Q: The target is NH(3)-dependent NAD(+) synthetase: MASKVALPVGELVPRFKEEQVFIIEAFLIHCLRESGRKGVVLGLSGGVDSALVAKLCADALGPQRVLAVAMPDGRGGKDLKDAKKFAKLLGIDLRIIGISPIVTSVEKRLLAFQADQVARGNLRARARMIVLYFIANTEGRIVMGTGNKSELLTGYFTLHGDGAADFLPIGDLYKTQVREMARYLALLPEIVEKVPTAGLWPGQTDEGELGISYDELDRILLGIELQLDPEAIAQKGGVPLDHVTYVQKLVASSIHKRKMPLIPKVGARTIGLDWRA

The starting minibinder has 65 residues: GKLTREEEYAYRRAMRQRVRRFIIEFLRKNDGTINDEIYEKMREEIREILKEFRKEFRELEEEEE

The predicted pose of the binder on its target:
């Protein structure tokens, strides 16, 4: 037998490293320079992901080049108050654009269709995407998305909604790493420790909808990234095997959300497959 | 002695400023072009800068004791 490598229980945990901050900042500087655009625009929800992206952009590019957009559906509440406080702290411009009129206009035109809660939530995410891209196009800005690696791998985002962005600065960080980086950068505790939510309907939480905590999820996802067998993931991550299997299904079933639309190969070179051969 | 919370923030700010100066110059020297090889070189140099800065900071801390 090849030597047995004992994998300690609970060590399969994504770790924050200081250089990740600087590598992301270098990426942001490069992206803006290459684009020739005058700045960036992002949705600021009052949650930790958008706050971290806003902080990274402000630190890398200067606060004058960052436009934050808060997009409440109805009255803003605590999340809007947190977003306002955070934007002021960073010294970045904040625009508040309610999306209720957009959502209502679409719903009124489509009354014949029986939308469930997910479809209604996706409408809100896509309305926000429309607002961000209109501003970006009008003001010569790059849309910075706020999706993290945990969301990307599980497909926990709205395709062409909050998943639509020009760049995803924190897309290679798991949710738990996002929180650690936010603590390292001394973001407001009320934002860092907030229960994760997509804010698509009242009472919605990420972990409630995903059916698993981010702590367990990220351990499993790291094991998948490292190409470990499911049993090794369960042992090393200290998680039940059926949770590993569940997460594997989420990752497999959402692969289409992580790629360009699939294009059937009928020519010599196919975009998104072998164009660069 | 121990550093106050404010002194730790000042230390981290100084470190980030030094790394930012490096990033700007590094990107300028490479015509702003970034690929995997250039990113790996940049990451390696950032790690060295962080190591050097932590060593300098530790030496200053010892001198003030």
């Amino acid at each position: 037998m090849a030597s047995k490598v004992a994998l300690p229980v609970g060590e399969l945990v994504p770790r924050f490293k200081e250089e990740q901050v600087f590598i992301i900042e270098a990426f942001l500087i490069h992206c803006l320079r290459e684009s020739g655009r005058k700045g960036v625009v992002l949705g600021l929800s009052g949650g930790v992901d958008s706050a971290l992206v806003a902080k990274l952009c402000a630190d890398a590019l200067g606060p004058q080049r960052v436009l934050a957009v808060a997009m409440p559906d109805g009255r803003g509440g605590k999340d809007l108050k947190d977003a306002k406080k955070f934007a002021k702290l960073l010294g970045i411009d904040l625009r508040i654009i309610g999306i209720s009129p957009i959502v209502t206009s679409v719903e009124k035109r489509l009354l014949a269709f029986q939308a469930d809660q997910v479809a209604r939530g996706n409408l809100r995410a896509r309305a926000r995407m429309i607002v961000l891209y209109f501003i970006a196009n009008t003001e010569g800005r790059i849309v910075m998305g706020t999706g993290n690696k945990s969301e990307l791998l599980t497909g926990y985002f709205t395709l062409h909604g909050d998943g639509a962005a020009d760049f995803l600065p924190i897309g290679d960080l798991y949710k738990t790493q996002v929180r650690e980086m936010a603590r390292y950068l001394a973001l407001l505790p009320e934002i860092v420790e907030k229960v994760p939510t997509a804010g698509l309907w009242p009472g919605q939480t990420d972990e409630g909808e995903l059916g698993i905590s981010y702590d367990e999820l990220d351990r499993i996802l790291l094991g998948i990234e490292l190409q470990l067998d499911p049993e090794a993931i369960a042992q090393k991550g200290g998680v039940p095997l059926d949770h590993v299997t569940y997460v594997q299904k989420l990752v497999a079933s959402s692969i289409h959300k992580r790629k360009m639309p699939l294009i059937p190969k009928v020519g010599a070179r196919t975009i998104g497959l072998d164009w660069r051969a | 002695g121990k550093l106050t919370r404010e002194e730790e923030y000042a230390y981290r700010r100084a470190m980030r400023q030094r790394v930012r100066r490096f990033i700007i110059e590094f990107l300028r020297k490479n015509d702003g072009t970034i690929n995997d090889e250039i990113y790996e070189k940049m990451r390696e140099e950032i790690r060295e800068i962080l190591k050097e800065f932590r060593k300098e900071f530790r030496e200053l801390e010892e001198e003030e004791e």

What does the site look like?

A: It is helical. The target's Phe22, Ile23, Ala26, Phe27 and Ile29 form a nonpolar patch beside His30. The site also includes the acidic Glu18, Glu19, Glu25, Glu34 and Asp59, along with Arg33, Ala60 and Tyr184. All structures and binding outcomes here are computed, not measured.

Q: What does p.Tyr39Trp do in the binder's second helix?

A: It comes out far ahead in the prediction. The starting design has no reliable placement on the target, whereas Trp39 rests against the target's Ala26, Phe27 and His30. The larger ring plausibly anchors the binder on this patch. This variant becomes the running best.

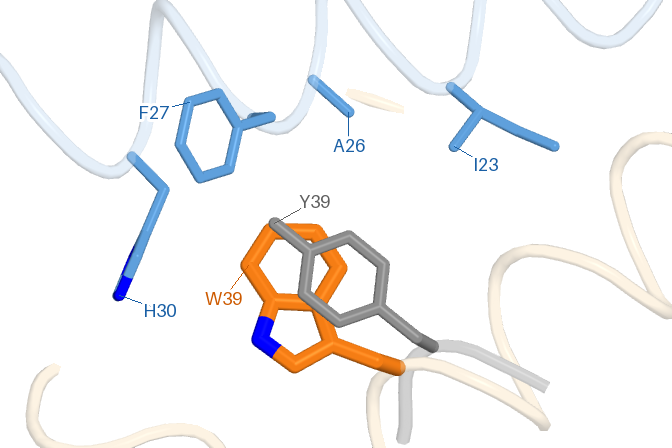
The p.Tyr39Trp swap, with the old side chain gray, the new one orange, and target Ile23, Ala26, Phe27 and His30 blue. Here and below, any dashes link polar atoms that lie close in one sampled model; the text goes by what most predictions agree on, which may be fewer bonds.

Q: And p.Arg12Lys/p.Arg16Met, in the first helix?

A: The pair is predicted to impair binding and is dropped. Lys12 gains a hydrogen bond to the backbone of target Tyr184. Met16 still touches target Phe22 but lacks arginine's salt bridge to Glu25 and hydrogen bond to the Asp59 backbone. Those losses may outweigh the gain, though the swaps are not separated here.

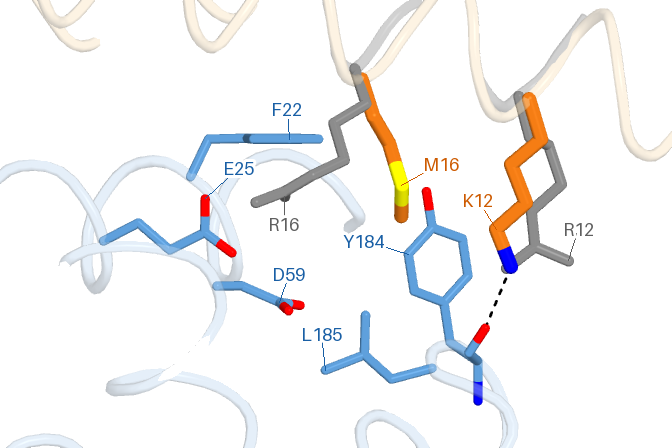
The p.Arg12Lys/p.Arg16Met swaps with target Phe22, Glu25, Asp59 and Tyr184.

Q: How does p.Arg12His/p.Arg43Glu fare?

A: It falls behind the running best in the prediction. His12 hydrogen-bonds to target Tyr184, and Glu43 touches target Ile23 as arginine did. Trading positive charge for negative may suit this acidic site poorly, but neither swap can be singled out.

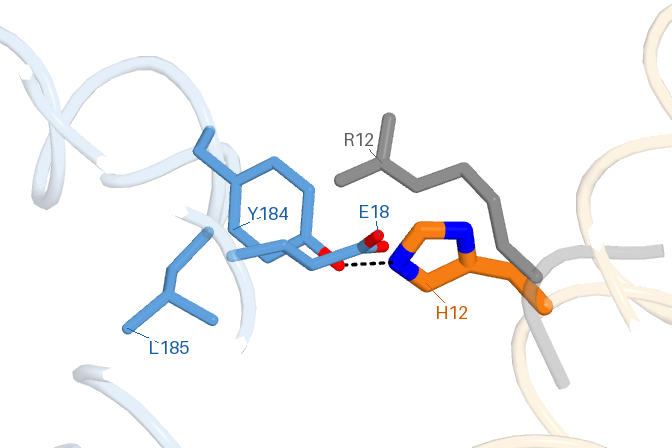
The p.Arg12His swap with target Glu18, Tyr184 and Leu185.

Q: What about p.Arg12Lys/p.Ala14Gly?

A: The prediction puts it behind. Neither new residue has a lasting target contact, and binder Arg16 loses its salt bridge to target Glu25. Glycine may loosen the first helix, which could matter even at a position that makes no contact.

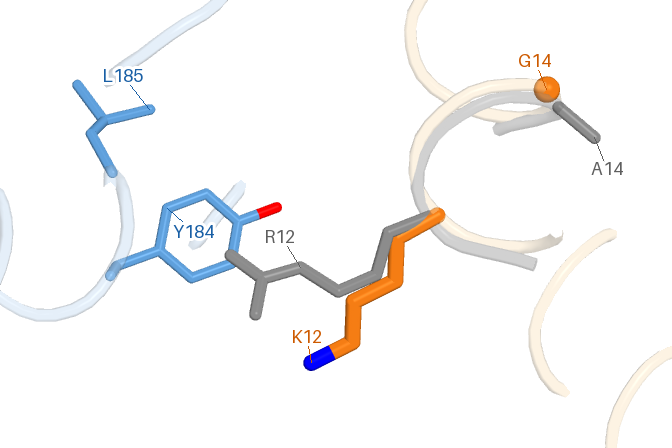
The p.Arg12Lys/p.Ala14Gly swaps with target Tyr184 and Leu185.

Q: And p.Arg12Lys alone?

A: It comes out about level in the prediction and is not kept. Lysine grazes target Tyr184 much as arginine does. This points to Met16 and Gly14 as the likelier liabilities in the earlier pairs.

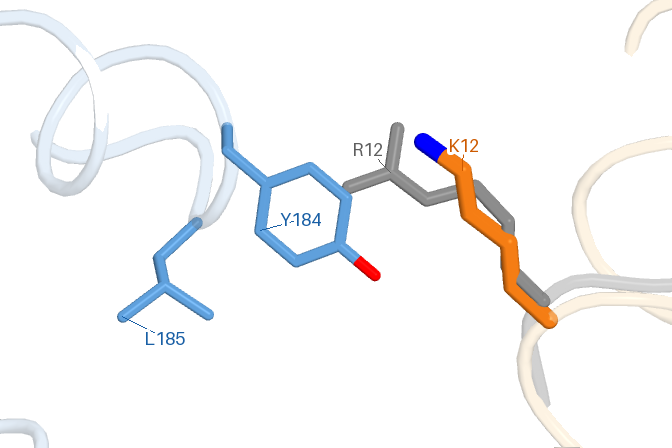
The p.Arg12Lys swap with target Tyr184 and Leu185.

Q: What happens with p.Arg12Met?

A: It is predicted to impair binding. Met12 lies more fully against target Tyr184, but binder Arg16 loses its salt bridge to target Glu25, while binder Arg20 trades a backbone hydrogen bond for salt bridges. Since lysine is tolerated, positive charge at position 12 may matter more than close contact.

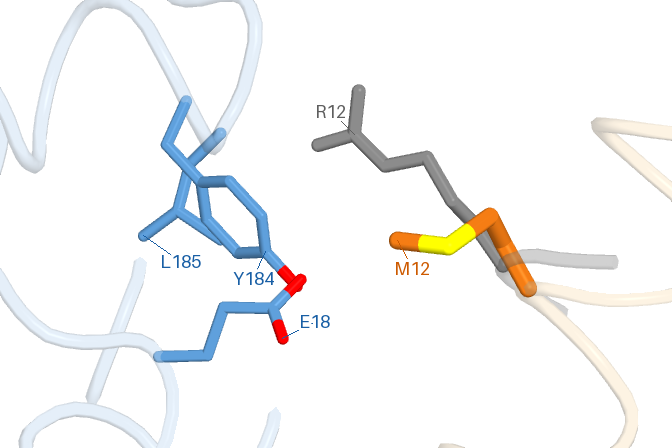
The p.Arg12Met swap with target Glu18, Tyr184 and Leu185.

Q: How about p.Val19Trp/p.Ile24Phe, both in the first helix?

A: This variant comes out far behind in the prediction. Trp19 meets target Phe22 as valine did, and Phe24 reaches target Ile29, where isoleucine only brushed Arg33. However, binder Ile23 loses contact with target Phe22, and binder Arg20 no longer nestles against target Ala60. The bulky rings may displace their neighbors.

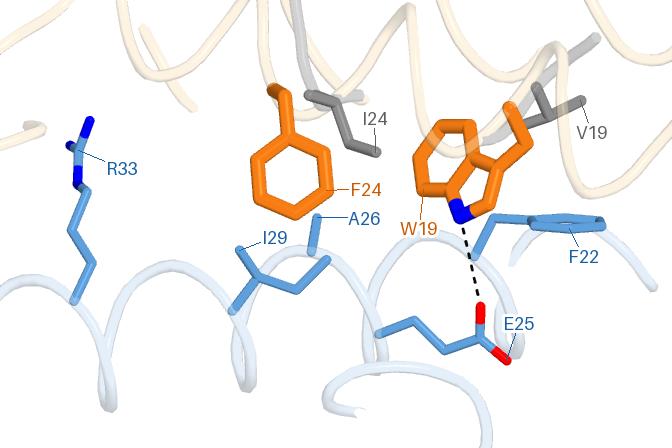
The p.Val19Trp/p.Ile24Phe swaps with target Phe22, Ile29 and Arg33.

Q: What does p.Gly32His/p.Arg43Phe do?

A: It is predicted to impair binding greatly. In the running best, Gly32 in the loop skims target His30 and Glu34, and Arg43 lies against target Ile23. The variant cannot be placed reliably, so there are no new contacts to explain the result. The loop may need glycine's flexibility, but that is conjecture.

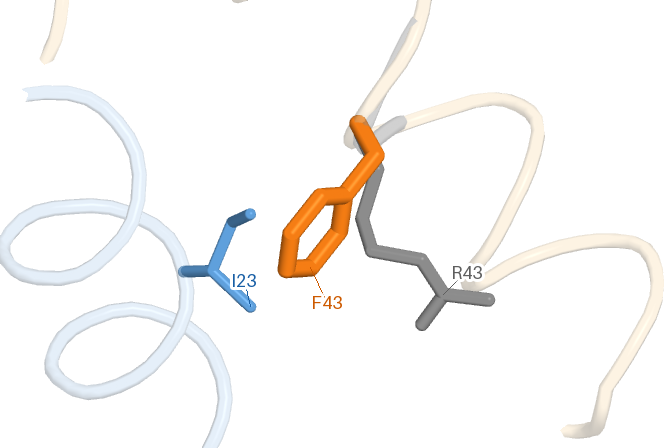
The p.Arg43Phe swap, overlaid on the earlier design's pose, with target Ile23.

Q: And p.Glu63Lys, near the binder's C-terminus?

A: Predicted binding is essentially unchanged, and the running best stands. Neither side chain holds a target contact. Binder Ile46 picks up target Ile23, without evident benefit.

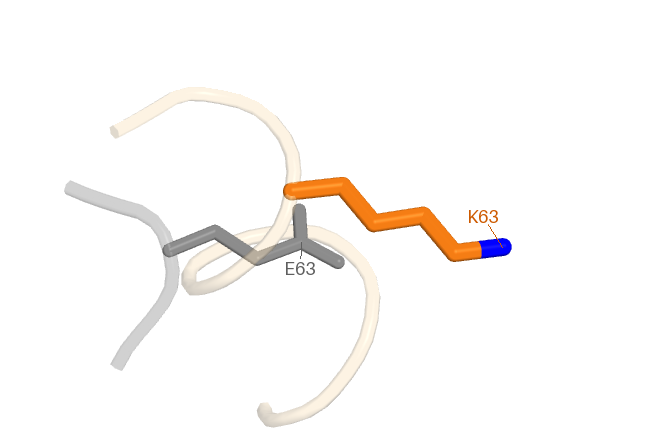
The p.Glu63Lys swap, with no target residue near enough to draw.

Q: What comes of p.Arg20Lys/p.Leu27Ala?

A: It lands far behind in the prediction. Arg20 hydrogen-bonds to the backbones of target Asp59 and Ala60, which Lys20 hardly reaches. Leu27 covers target Ile29 and His30, whereas Ala27 only grazes Arg33. Either loss could matter: lysine keeps the charge without arginine's spread of hydrogen-bond donors, and alanine buries less surface.

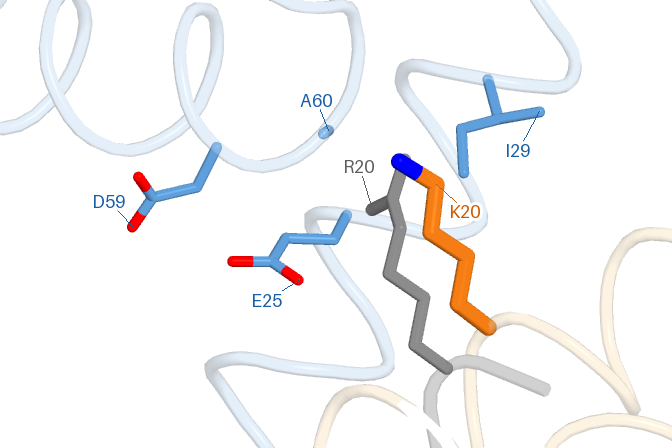
The p.Arg20Lys swap with target Glu25, Ile29, Asp59 and Ala60.

Q: How does p.Met42Phe/p.Arg47Phe do in the second helix?

A: It is predicted to impair binding. Phe42 keeps methionine's contact with target Ala26 and adds Ile23, but Phe47 gives up arginine's salt bridge to target Glu19 and scarcely touches it. An aromatic ring is probably a poor partner for that carboxylate, even though binder Arg54 now pairs with it.

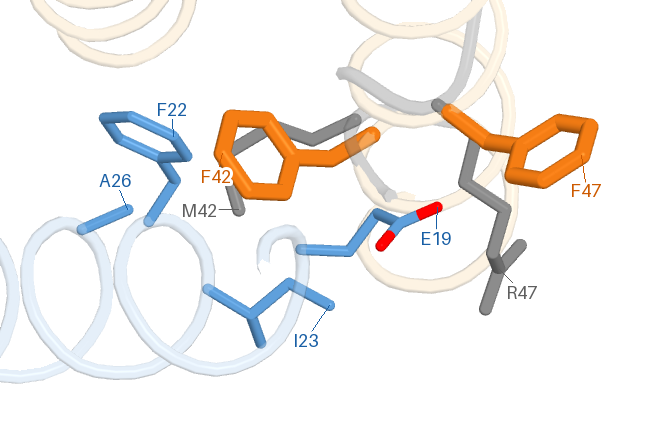
The p.Met42Phe/p.Arg47Phe swaps with target Glu19, Phe22, Ile23 and Ala26.

Q: What about p.Ile24Glu/p.Asp31Glu?

A: It comes out ahead in the prediction, and both swaps join Trp39 in the running best. Glu24 forms a salt bridge with target Arg33, which isoleucine merely brushed. In the loop, Asp31 sat near the like charge of target Glu34, while Glu31 makes no persistent contact. Added attraction, reduced repulsion or both may help. Binder Arg20 also gains a salt bridge to target Glu25, and binder Met15 meets target Phe22.

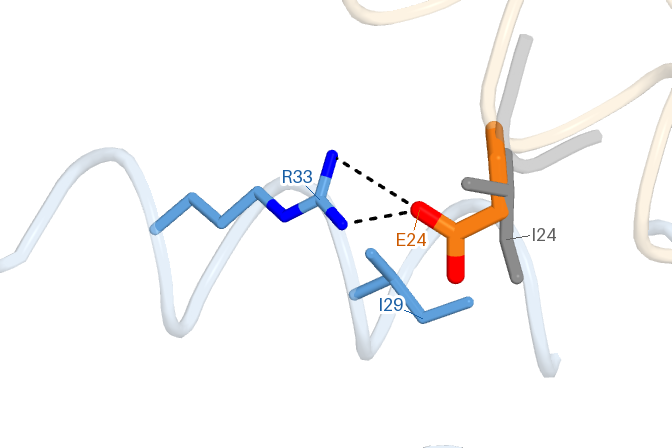
The p.Ile24Glu swap with target Ile29 and Arg33.

Q: And p.Met42Leu/p.Leu50Met?

A: This second-helix pair is predicted to improve binding and is carried into the running best. Leu42 touches target Ala26 more lightly than methionine did, and Met50 lies against target Glu18, Glu19 and Phe22, just as leucine did. The contacts do not explain the gain.

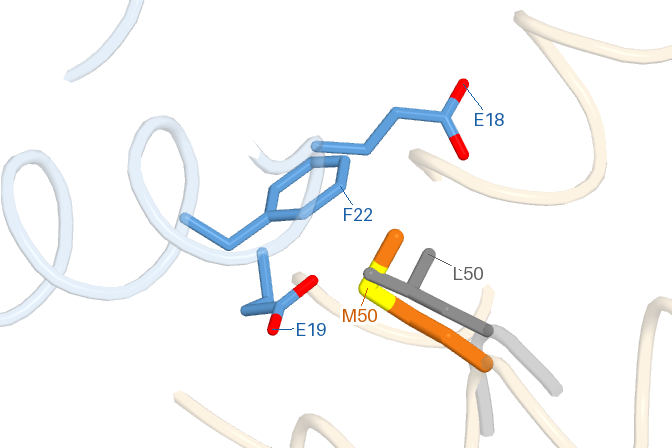
The p.Leu50Met swap with target Glu18, Glu19 and Phe22.

Q: What does p.Arg12Tyr/p.Ile23Gln do?

A: The prediction places it far behind. In the current running best, Arg12 hydrogen-bonds to the backbone of target Tyr184; Tyr12 touches that residue without the bond. Gln23 keeps target Ala26 but loses Phe22, and binder Val19 also parts from that ring. A polar amide may fit the nonpolar patch badly, and the lost charge at position 12 could contribute.

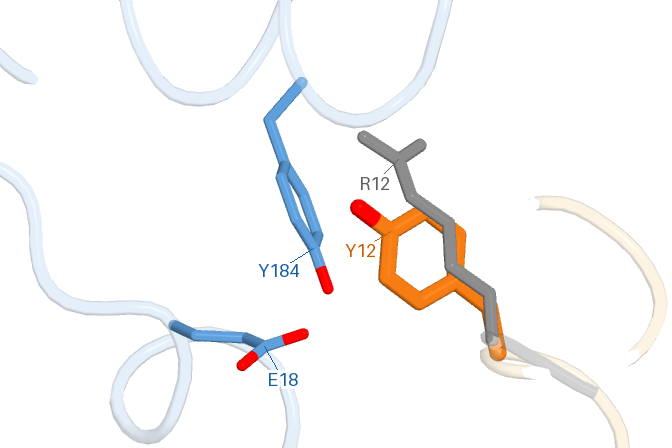
The p.Arg12Tyr swap with target Glu18 and Tyr184.

Q: How does p.Arg16Met fare by itself?

A: It is predicted to impair binding severely. Met16 stays against target Phe22, but the salt bridge to Glu25 and the hydrogen bond to the Asp59 backbone disappear. Binder Arg20 also loses its bonds to the target backbone at Asp59 and Ala60, despite gaining a salt bridge to Asp59. This isolated swap suggests that Arg16's charged tip supports a wider polar network.

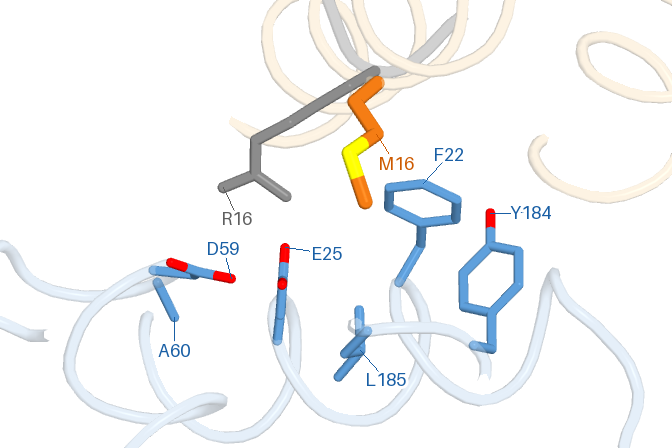
The p.Arg16Met swap with target Phe22, Glu25, Asp59 and Ala60.

Q: And p.Glu24Arg/p.Arg43Leu?

A: It comes out far behind in the prediction. Glu24 only grazes target Arg33 in the current running best, so a broken salt bridge is not the obvious cause. Arg24 hydrogen-bonds to the backbone of target Ala60, while binder Arg20 loses that bond, and binder Arg12 and Arg16 lose their own bonds to the target backbone. Leu43 retains the contact with target Ile23. The new arginine may disturb the network, though the loss of Arg43 could also matter.

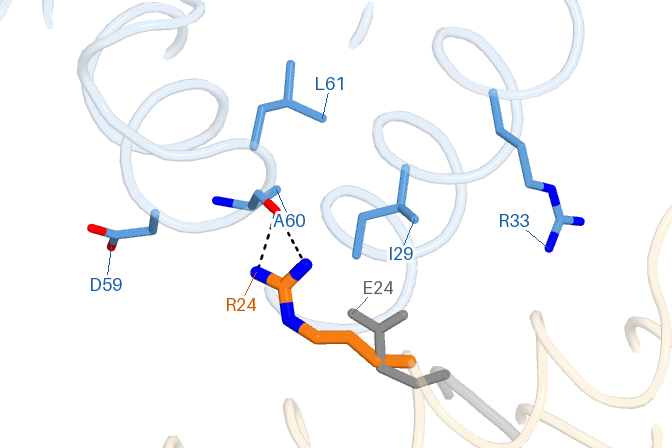
The p.Glu24Arg swap with target Ile29, Arg33, Asp59 and Ala60.

Q: Which design is best overall?

A: The one carrying p.Ile24Glu/p.Asp31Glu/p.Tyr39Trp/p.Met42Leu/p.Leu50Met. It comes out far ahead of the start in the prediction, with a confidently modeled interface. Its sequence is: GKLTREEEYAYRRAMRQRVRRFIEEFLRKNEGTINDEIWEKLREEIREIMKEFRKEFRELEEEEE

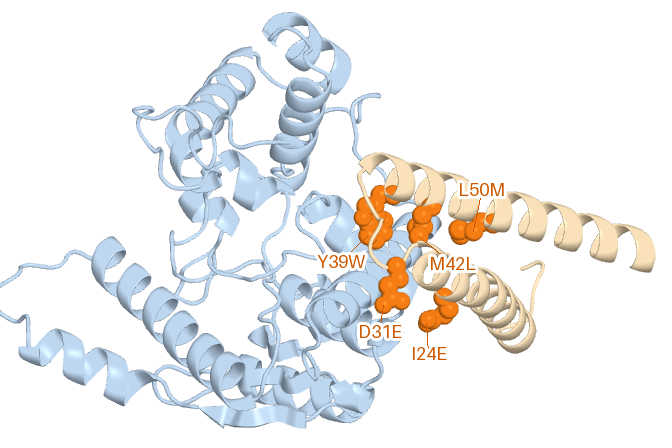
The whole final complex, with the target pale blue, the binder pale orange, and side chains that differ from the start as orange spheres.

Q: What does this target want from a binder?

A: The predictions favor a nonpolar center bordered by arginines. Tryptophan at binder position 39, against target Ala26, Phe27 and His30, is the one gain traced to a single swap. Binder Met15, Val19, Ile23, Ile46 and Met50 surround target Phe22, while binder Leu27 covers target Ile29 and His30.

At the border, they favor arginine at binder positions 16 and 20, facing target Glu25 and the backbone around Asp59 and Ala60, with the clearest evidence for position 16. Binder Arg47 and Arg54 pair with target Glu19 and Glu18, respectively, and position 12 does best with arginine or lysine. The binder's Glu24 with Glu31, and Leu42 with Met50, are supported only as pairs.

The predictions disfavor methionine in place of the binder's Arg12 or Arg16. Less certainly, because these swaps come in pairs, they disfavor glycine at 14, bulky rings at 19 and 24, a polar residue at 23, shorter side chains at 20 and 27, arginine at 24, and replacing Gly32, Arg43 or Arg47. A new contact tends not to improve predicted binding when it comes at the cost of the existing arginine network.